A tyrosine on one helix of the YraN family protein from Acinetobacter sits amid the site targeted here, with a glutamate and an aspartate further along the surface. The starting design is an 82-residue minibinder that lays two helices across this patch. Every structure and every verdict below comes from computation, and no affinity was measured.

Target sequence: MMWDTKKIGLWGEATALSYLEQNGFKRLQTRYCSRYGEIDLIVEGNGTILFVEVKVRRSLRYGNASESITITKQRKIIKTAYVFLQEYPVYESYDLRFDAICIQIKQQVAKPILQDFSLLNYDLEWIQDAFNLDEV

Starting binder: SSEELKAILRVMARDLRFLNRKLRRAQEEAEERGAPEEVIMRIATLRAAISALLSVIIALILALFVVEEEERRRGRGGGSSN

A model of the two together, with the target as the first chain:
């Protein structure tokens, strides 16, 4: 069985969350959904709420390590963040930031270690302020 | 227009959030310096009023998202008419 897209996605989100927790952030939500879209991770720390998009890449192609989030996706994330703030007004006084975490898998194709995703070689890039609220 | 209203509300929400952050920091600094309780309380009162206004503006922005979605479903080809 090839690596399941769902399992890779779950691993990526867990890896990103662990990284954020090591950097002083606490989990608020995972896969927070609204009628407009979904936000992969919502975390808070030091008076800041981070709305985080997690991207996992298995290919080593040029120019793909830190792909931009499309304008359409940015708008969906922003709308969903407004839904989150309406649902949880206690966070309205927090600073808000929209980040991305890009995880590039570096596993050699011919010899994957399939028992445990924690054995994968990967690079993680945390893109702070990937976009902001001044959308249309 | 609907887009003009949304742009105004978006800017207002951004500015109010920024002001709320600045006032939070000002209150923290005042508390740290031992400023008179009256000053600290007035800053806190202003922050609460700003938070209430921000909540209303967020609700209005969300309402406009609903209106936009309904207009999109009905087809937005009718630009003239009415």
């Amino acid at each position: 069985m090839m690596w399941d897209t769902k399992k890779i996605g779950l691993w990526g989100e867990a890896t990103a969350l662990s990284y954020l927790e090591q950097n002083g952030f606490k989990r608020l939500q995972t896969r927070y959904c609204s009628r407009y879209g979904e936000i992969d991770l919502i975390v808070e720390g030091n008076g800041t709420i981070l709305f985080v998009e997690v991207k996992v890449r298995r290919s080593l192609r040029y120019g793909n390590a830190s792909e931009s989030i499309t304008i359409t996706k940015q708008r969906k994330i922003i709308k969903t963040a407004y839904v989150f703030l309406q649902e949880y007004p206690v966070y309205e006084s927090y600073d808000l930031r929209f980040d991305a975490i890009c995880i590039q898998i570096k596993q050699q194709v011919a010899k994957p270690i399939l028992q445990d995703f924690s054995l994968l070689n990967y690079d993680l890039e945390w893109i702070q302020d990937a976009f902001n609220l001044d959308e249309v | 227009s609907s887009e003009e209203l949304k742009a105004i509300l978006r800017v207002m929400a951004r500015d109010l959030r920024f002001l709320n952050r600045k006032l939070r920091r000002a209150q923290e600094e005042a508390e740290e310096r031992g400023a008179p309780e009256e000053v600290i309380m007035r800053i806190a009162t202003l922050r609460a009023a700003i938070s209430a206004l921000l909540s209303v503006i967020i609700a209005l922005i969300l309402a406009l998202f609903v209106v936009e979605e309904e207009e999109r479903r009905r087809g937005r080809g009718g630009g003239s008419s009415n």

The binder's second helix covers that tyrosine, target Y82, while arginines on its first helix reach target D95 and L96. Each trial mutates the template, meaning the best binder so far.

## Trial 1: positions 17, 62 and 68

R17->Y + L62->V + E68->D alters binder residues that lie against target L96, cover target Y82, V83 and Q86, and graze target K79, respectively. Predicted affinity decreases sharply. No reliable pose emerges, so the loss cannot be traced to one mutation.

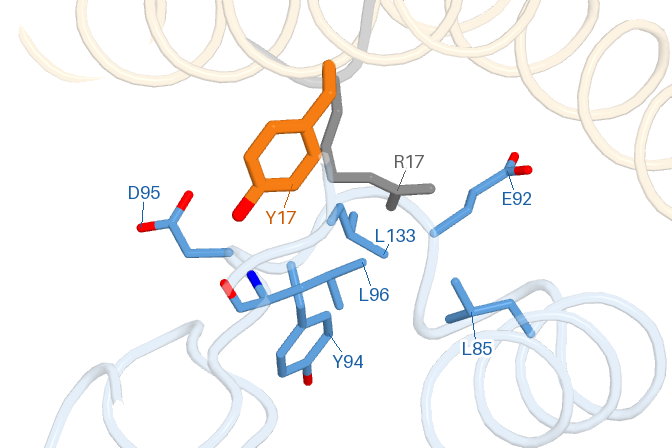
R17->Y is overlaid on the template's pose near target E92, Y94 and L96, with the old side chain gray, the new one orange and target residues blue. Only one of the repeated predictions is pictured each time, with dashes for its possible hydrogen bonds; some don't hold up in repeat predictions, and the text doesn't count them.

## Trial 2: positions 51, 58 and 69

In S51->I + I58->M + E69->K, the isoleucine being replaced rests on target Y82 and L85, while the serine and glutamate only brush target E92 and R35. The variant ranks far worse and cannot be placed with confidence. A lysine facing target R35 may be repelled.

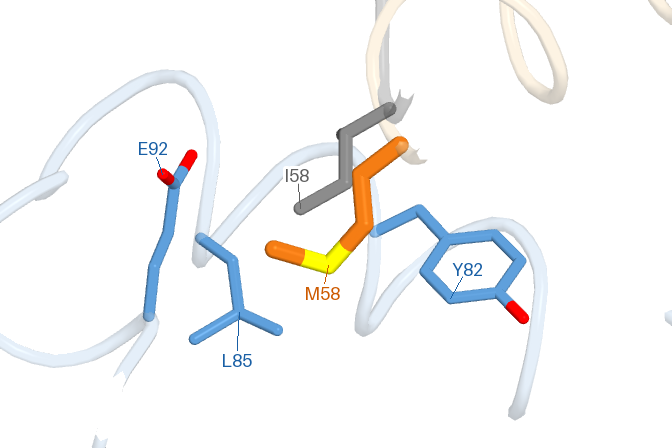
I58->M is shown with target Y82, L85 and E92.

## Trial 3: positions 6, 17 and 51

K6->Y + R17->L + S51->K replaces a lysine with no lasting contact, the arginine on target L96 and the serine near target E92. Computed binding goes down. Binder L17 still meets target L96, but Y6 and K51 hardly reach the target. Losing the arginine's charge beside an acidic patch may be the cost.

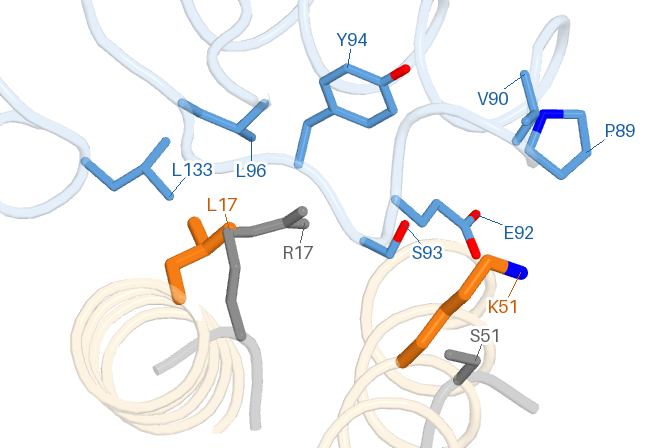
R17->L and S51->K appear with target P89, E92 and L96.

## Trial 4: positions 10, 62 and 69

R10->K + L62->Q + E69->D changes the leucine over target Y82, V83 and Q86, plus light contacts from R10 to target D134 and V136 and from E69 to target R35. The result is a predicted loss, although binder D69 forms salt bridges with target R35 and K79. Binder Q62 keeps the leucine's neighbors, but its polar amide may suit that largely nonpolar spot poorly.

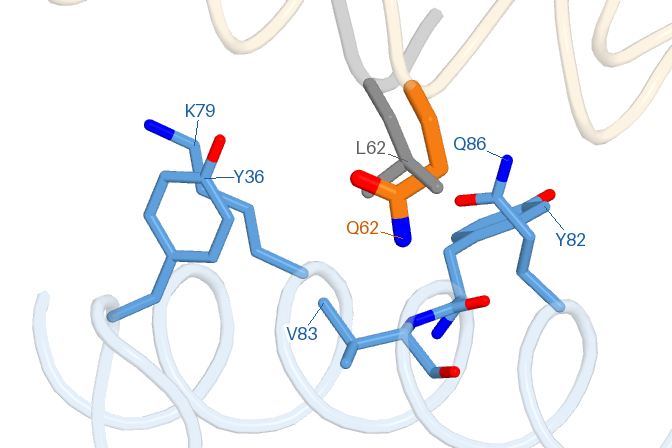
L62->Q is drawn among target Y82, V83 and Q86.

## Trial 5: positions 58 and 60

I58->T + L60->T puts threonines in place of the isoleucine on target Y82 and L85 and a leucine without steady target contact. Predicted affinity increases, and this becomes the template.

Binder T58 lies against target Y82 and Q86 and hydrogen-bonds to target E92. That glutamate loses its bond to binder S55 but gains a salt bridge with binder R17. Threonine offers both a methyl and a hydroxyl, which plausibly suits this border between nonpolar and charged surface. T60 makes no steady contact, though it could act indirectly.

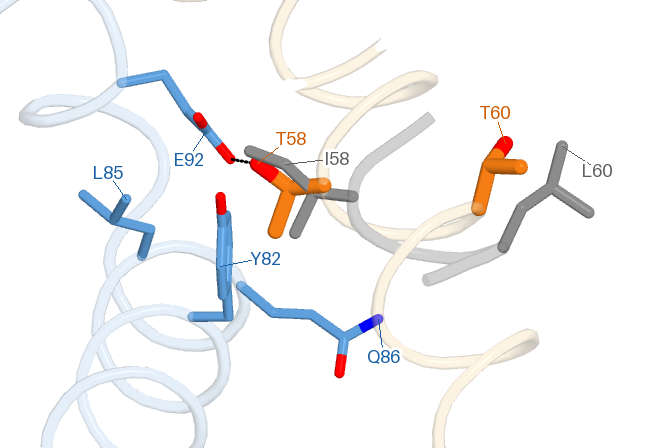
I58->T and L60->T are shown with target Y82, Q86 and E92.

## Trial 6: positions 10, 65 and 69

R10->D + F65->I + E69->F affects an extended set of contacts. In the current template, binder R10 reaches target L133 and V136, F65 lies on target Y36, K79 and Y82, and E69 bonds to target R35 and Y36. Computed binding drops steeply, leaving no dependable pose. Giving up an aromatic ring and a salt bridge together may be too much.

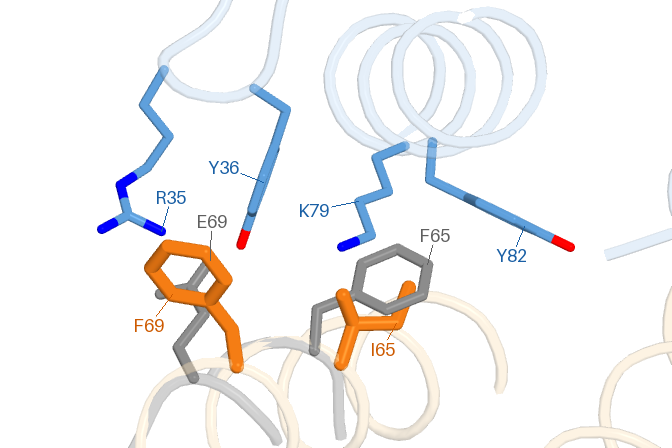
F65->I and E69->F are superimposed on the template's pose beside target R35, Y36, K79 and Y82.

## Trial 7: positions 51 and 55

S51->H + S55->V replaces two serines that only skim the target, around E92 and S93 for the first and P89 and E92 for the second. The design ranks better, and both mutations are carried forward.

Binder H51 hydrogen-bonds to target S93 and the backbone of target P89, while resting against target V90 and E92. Binder V55 also leans on that glutamate. The larger side chains probably fill space the serines left open, with histidine adding polar partners for the exposed backbone.

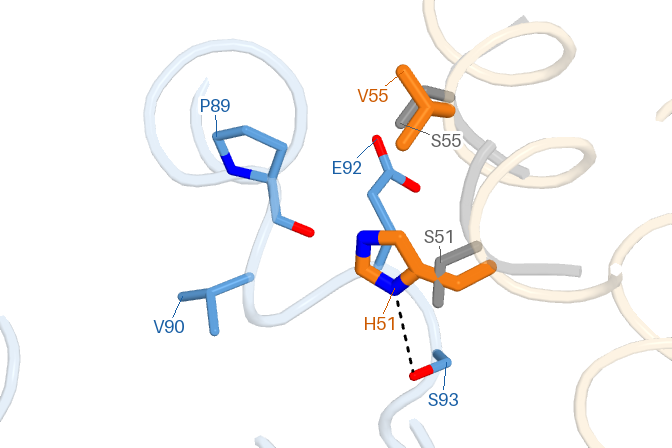
S51->H and S55->V face target P89, V90, E92 and S93.

## Trial 8: positions 54 and 59

L54->Y + A59->K enlarges a leucine lying on target E92 and S93 and an alanine just touching target Q86. A large predicted loss follows, with no trustworthy pose. Either larger side chain could crowd the interface.

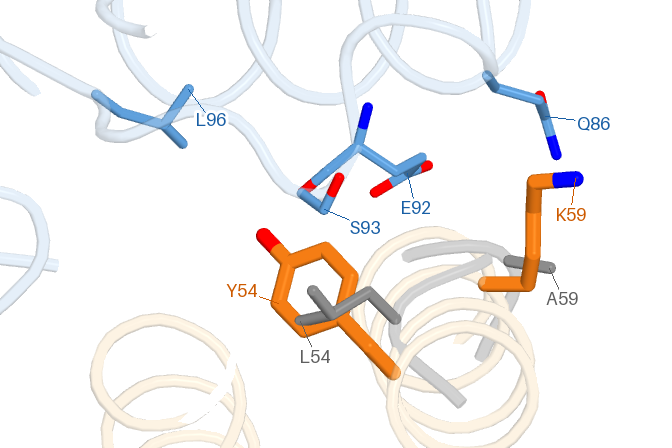
L54->Y and A59->K are laid onto the template's pose near target Q86, E92 and S93.

## Trial 9: positions 17, 20 and 21

R17->V + N20->V + R21->H rewrites the first helix's polar face. Binder R17 bonds to target E92 and the Y94 backbone, N20 to the target S93 backbone, and R21 to target D95. Predicted affinity falls a long way, and the placement becomes uncertain. Valines cannot make these side-chain hydrogen bonds, and histidine is shorter than arginine and mostly neutral, which likely dismantles the network.

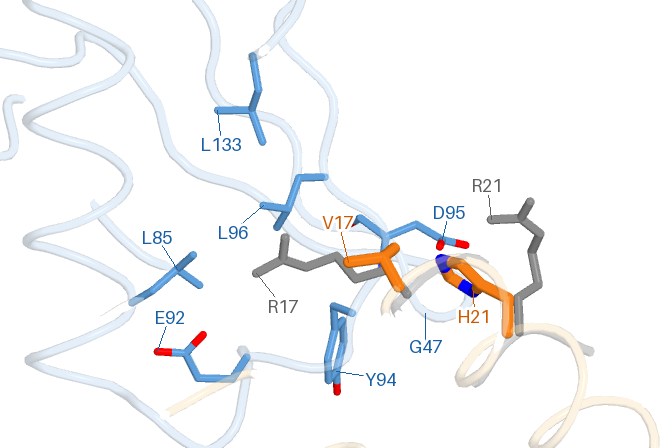
R17->V and R21->H are overlaid on the template's pose by target E92, Y94 and D95.

## Trial 10: positions 58 and 62

T58->I + L62->V restores isoleucine where threonine bonds to target E92 and shortens the leucine on target Y82, V83 and Q86. The variant ranks much worse. Both new residues still touch the target, but the hydroxyl's bond is gone. Binder R17 also loses its salt bridge to target E92, and binder H51 its bond to target S93, suggesting that the threonine helps organize this polar cluster.

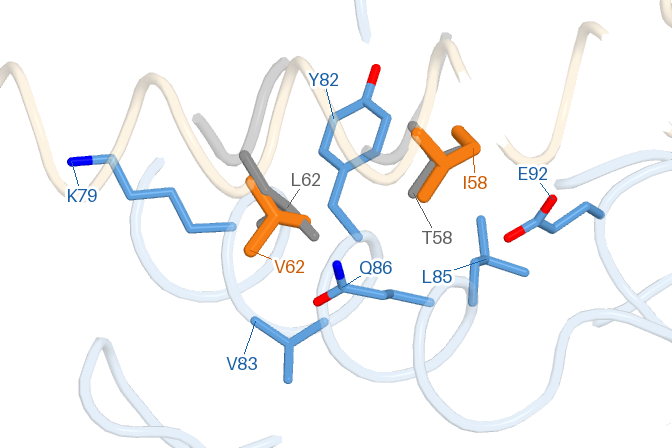
T58->I and L62->V appear with target Y82, V83, Q86 and E92.

## Trial 11: positions 10, 11 and 62

R10->M + V11->R + L62->V changes an arginine now grazing target Y82, L133 and V136, a valine with no steady contact, and the same leucine on target Y82, V83 and Q86. Computed binding goes up, making this the new template.

Binder M10 settles on target Y82, V62 keeps target Y82 and Q86, and R11 has no lasting partner. Elsewhere, binder R14 meets target D134 and binder E68 pairs with target K79. Methionine's flexible, nonpolar chain plausibly suits the tyrosine ring, though no mutation is tested alone. Valine at 62 is evidently acceptable here, which casts more suspicion on T58->I in the previous trial.

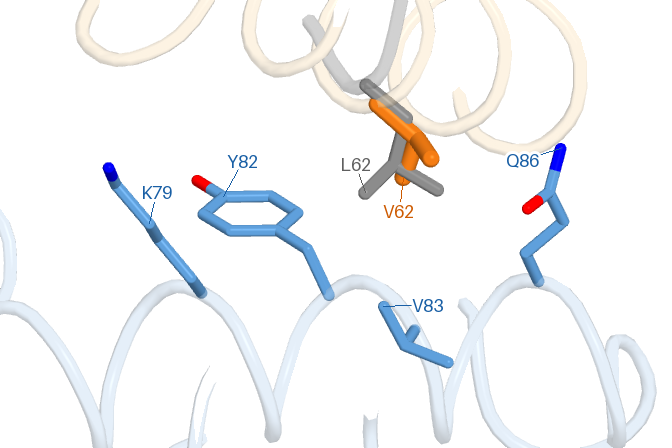
L62->V is shown beside target Y82, V83 and Q86.

## Trial 12: positions 51, 58 and 65

H51->E + T58->I + F65->E replaces the histidine bonded to target P89 and S93, the threonine bonded to target E92, and the ring on target Y36, K79 and Y82. The predicted loss is large, and no convincing pose remains. Likely causes include an acid next to target E92, the missing hydroxyl and a charge on an aromatic patch.

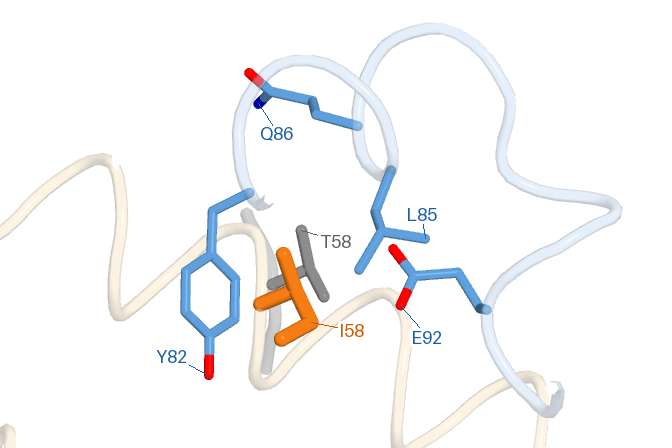
T58->I is superimposed on the template's pose among target Y82, L85, Q86 and E92.

## Trial 13: positions 20 and 54

N20->R + L54->R puts arginines where asparagine bonds to the target S93 backbone and leucine rests on target E92 and S93. Computed binding goes far down, without a reliable pose. Despite the nearby acids, there may be no room for such long side chains.

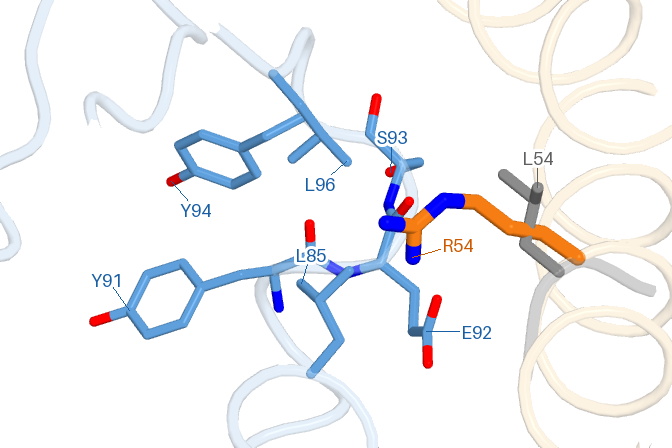
L54->R is laid onto the template's pose near target E92, S93 and Y94.

## Trial 14: positions 61 and 62

I61->L + V62->A alters two residues touching target Y82, with the valine also reaching target Q86. Predicted affinity decreases greatly. Binder L61 stays on the tyrosine, but A62 retains only target Q86, and binder M10 loses the ring too. Thinner coverage of target Y82 is a likely explanation.

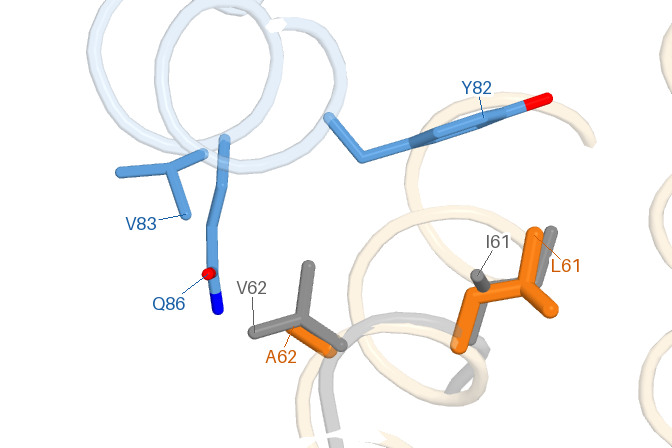
I61->L and V62->A are drawn with target Y82, V83 and Q86.

## Trial 15: positions 55 and 65

V55->K + F65->I exchanges the valine on target E92 and the phenylalanine on target Y36, K79 and Y82. This design ranks worse. Binder K55 touches target P89 and E92 without forming a salt bridge. Binder I65 keeps target Y36 and K79 but misses Y82, suggesting that the ring's reach matters.

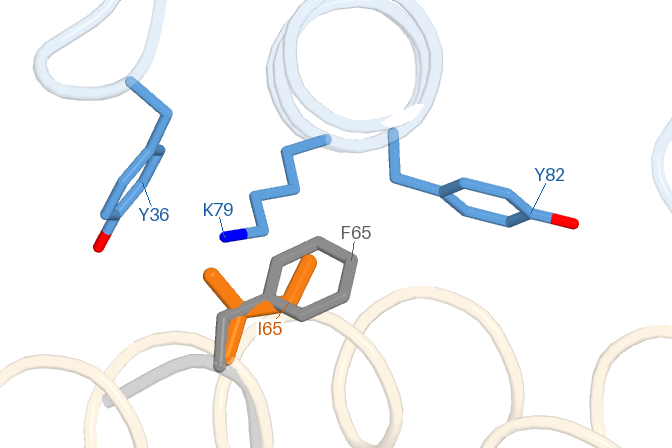
F65->I is shown against target Y36, K79 and Y82.

## Trial 16: positions 54, 68 and 69

L54->S + E68->Q + E69->Y replaces the leucine on target E92 and S93 and the glutamates paired with target K79 and R35. Predicted affinity decreases. Both salt bridges vanish, although binder Y69 rests on target Y36. Binder S54 keeps only target E92, and binder N20 loses its bond to target S93. The new aromatic contact apparently cannot compensate.

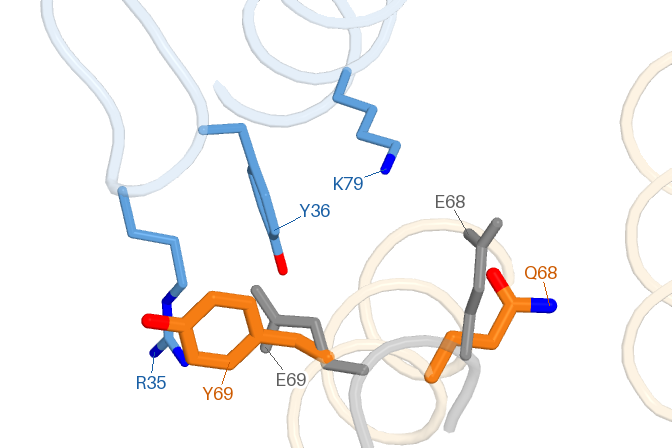
E68->Q and E69->Y appear with target R35, Y36 and K79.

## Trial 17: positions 17, 65 and 68

R17->H + F65->D + E68->W changes the arginine bonded to target E92 and Y94, the ring between target Y36 and Y82, and the partner of target K79. The variant ranks far lower and has no credible pose. Disrupting both ends of the interface at once is probably responsible.

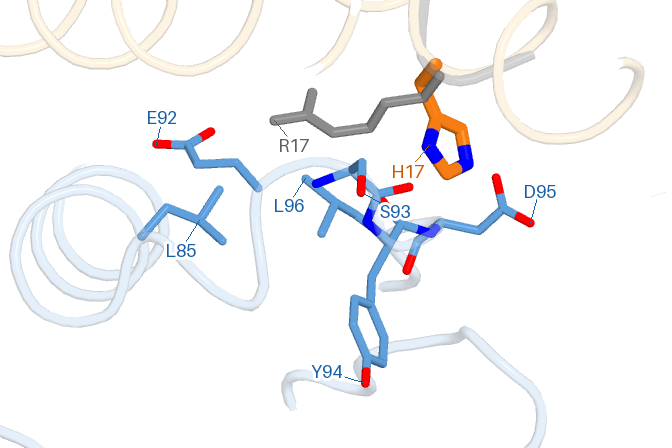
R17->H is overlaid on the template's pose near target E92, Y94 and L96.

## Trial 18: positions 21, 51 and 62

R21->N + H51->L + V62->H replaces the salt bridge to target D95, the histidine bonded to target P89 and S93, and the valine on target Y82 and Q86. Computed binding goes down markedly. Binder N21 offers target D95 just a hydrogen bond, and L51 touches only target E92. Binder H62 bonds to target Q86 but leaves Y82. Each exchange plausibly weakens an anchor.

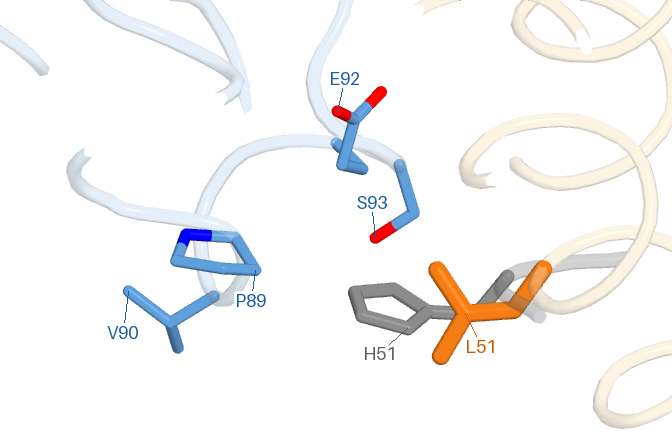
H51->L is drawn with target P89, V90, E92 and S93.

## Trial 19: positions 58 and 69

T58->F + E69->K swaps the threonine nestled among target Y82, L85, Q86 and E92 and the glutamate paired with target R35. The outcome is a heavy predicted loss, with no dependable placement. Phenylalanine probably overfills the threonine's space, while lysine brings like charges together.

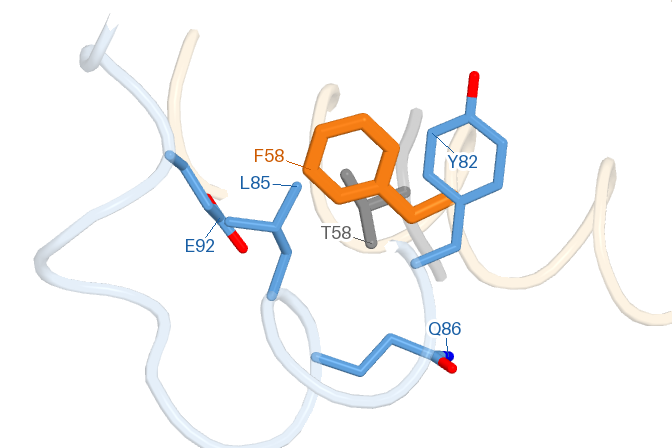
T58->F is shown with target Y82, L85, Q86 and E92.

## What this target wants

The best design comes from trial 11 and ranks far better than the start, with a confidently predicted interface. It carries R10->M + V11->R + S51->H + S55->V + I58->T + L60->T + L62->V.

Final binder: SSEELKAILMRMARDLRFLNRKLRRAQEEAEERGAPEEVIMRIATLRAAIHALLVVITATIVALFVVEEEERRRGRGGGSSN

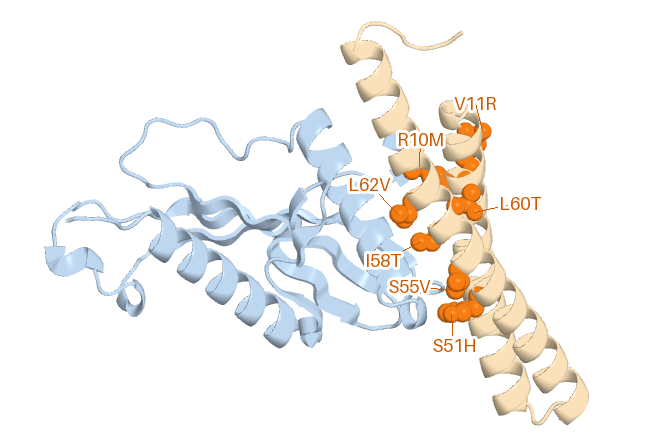
The final complex shows the target in pale blue and the binder in pale orange, with side chains that differ from the start as orange spheres.

The predictions favor nonpolar cover for target Y82, supplied by binder M10, I61, V62 and F65. Around target E92, they favor a mixture: a small hydroxyl-bearing residue at binder position 58, histidine at 51, and modest hydrophobic side chains at 54 and 55, with N20 bonding to the target backbone nearby. Complementary charges line the edges, where binder R14, R17 and R21 meet target D134, E92 and D95, and binder E68 and E69 meet target K79 and R35.

The predictions argue against bulky residues at binder positions 54 and 58, alanine or polar residues at 62, losing the ring at 65, replacing R17 or R21, and lysine at 69. Because the mutations were tested in groups, each of these preferences remains an inference.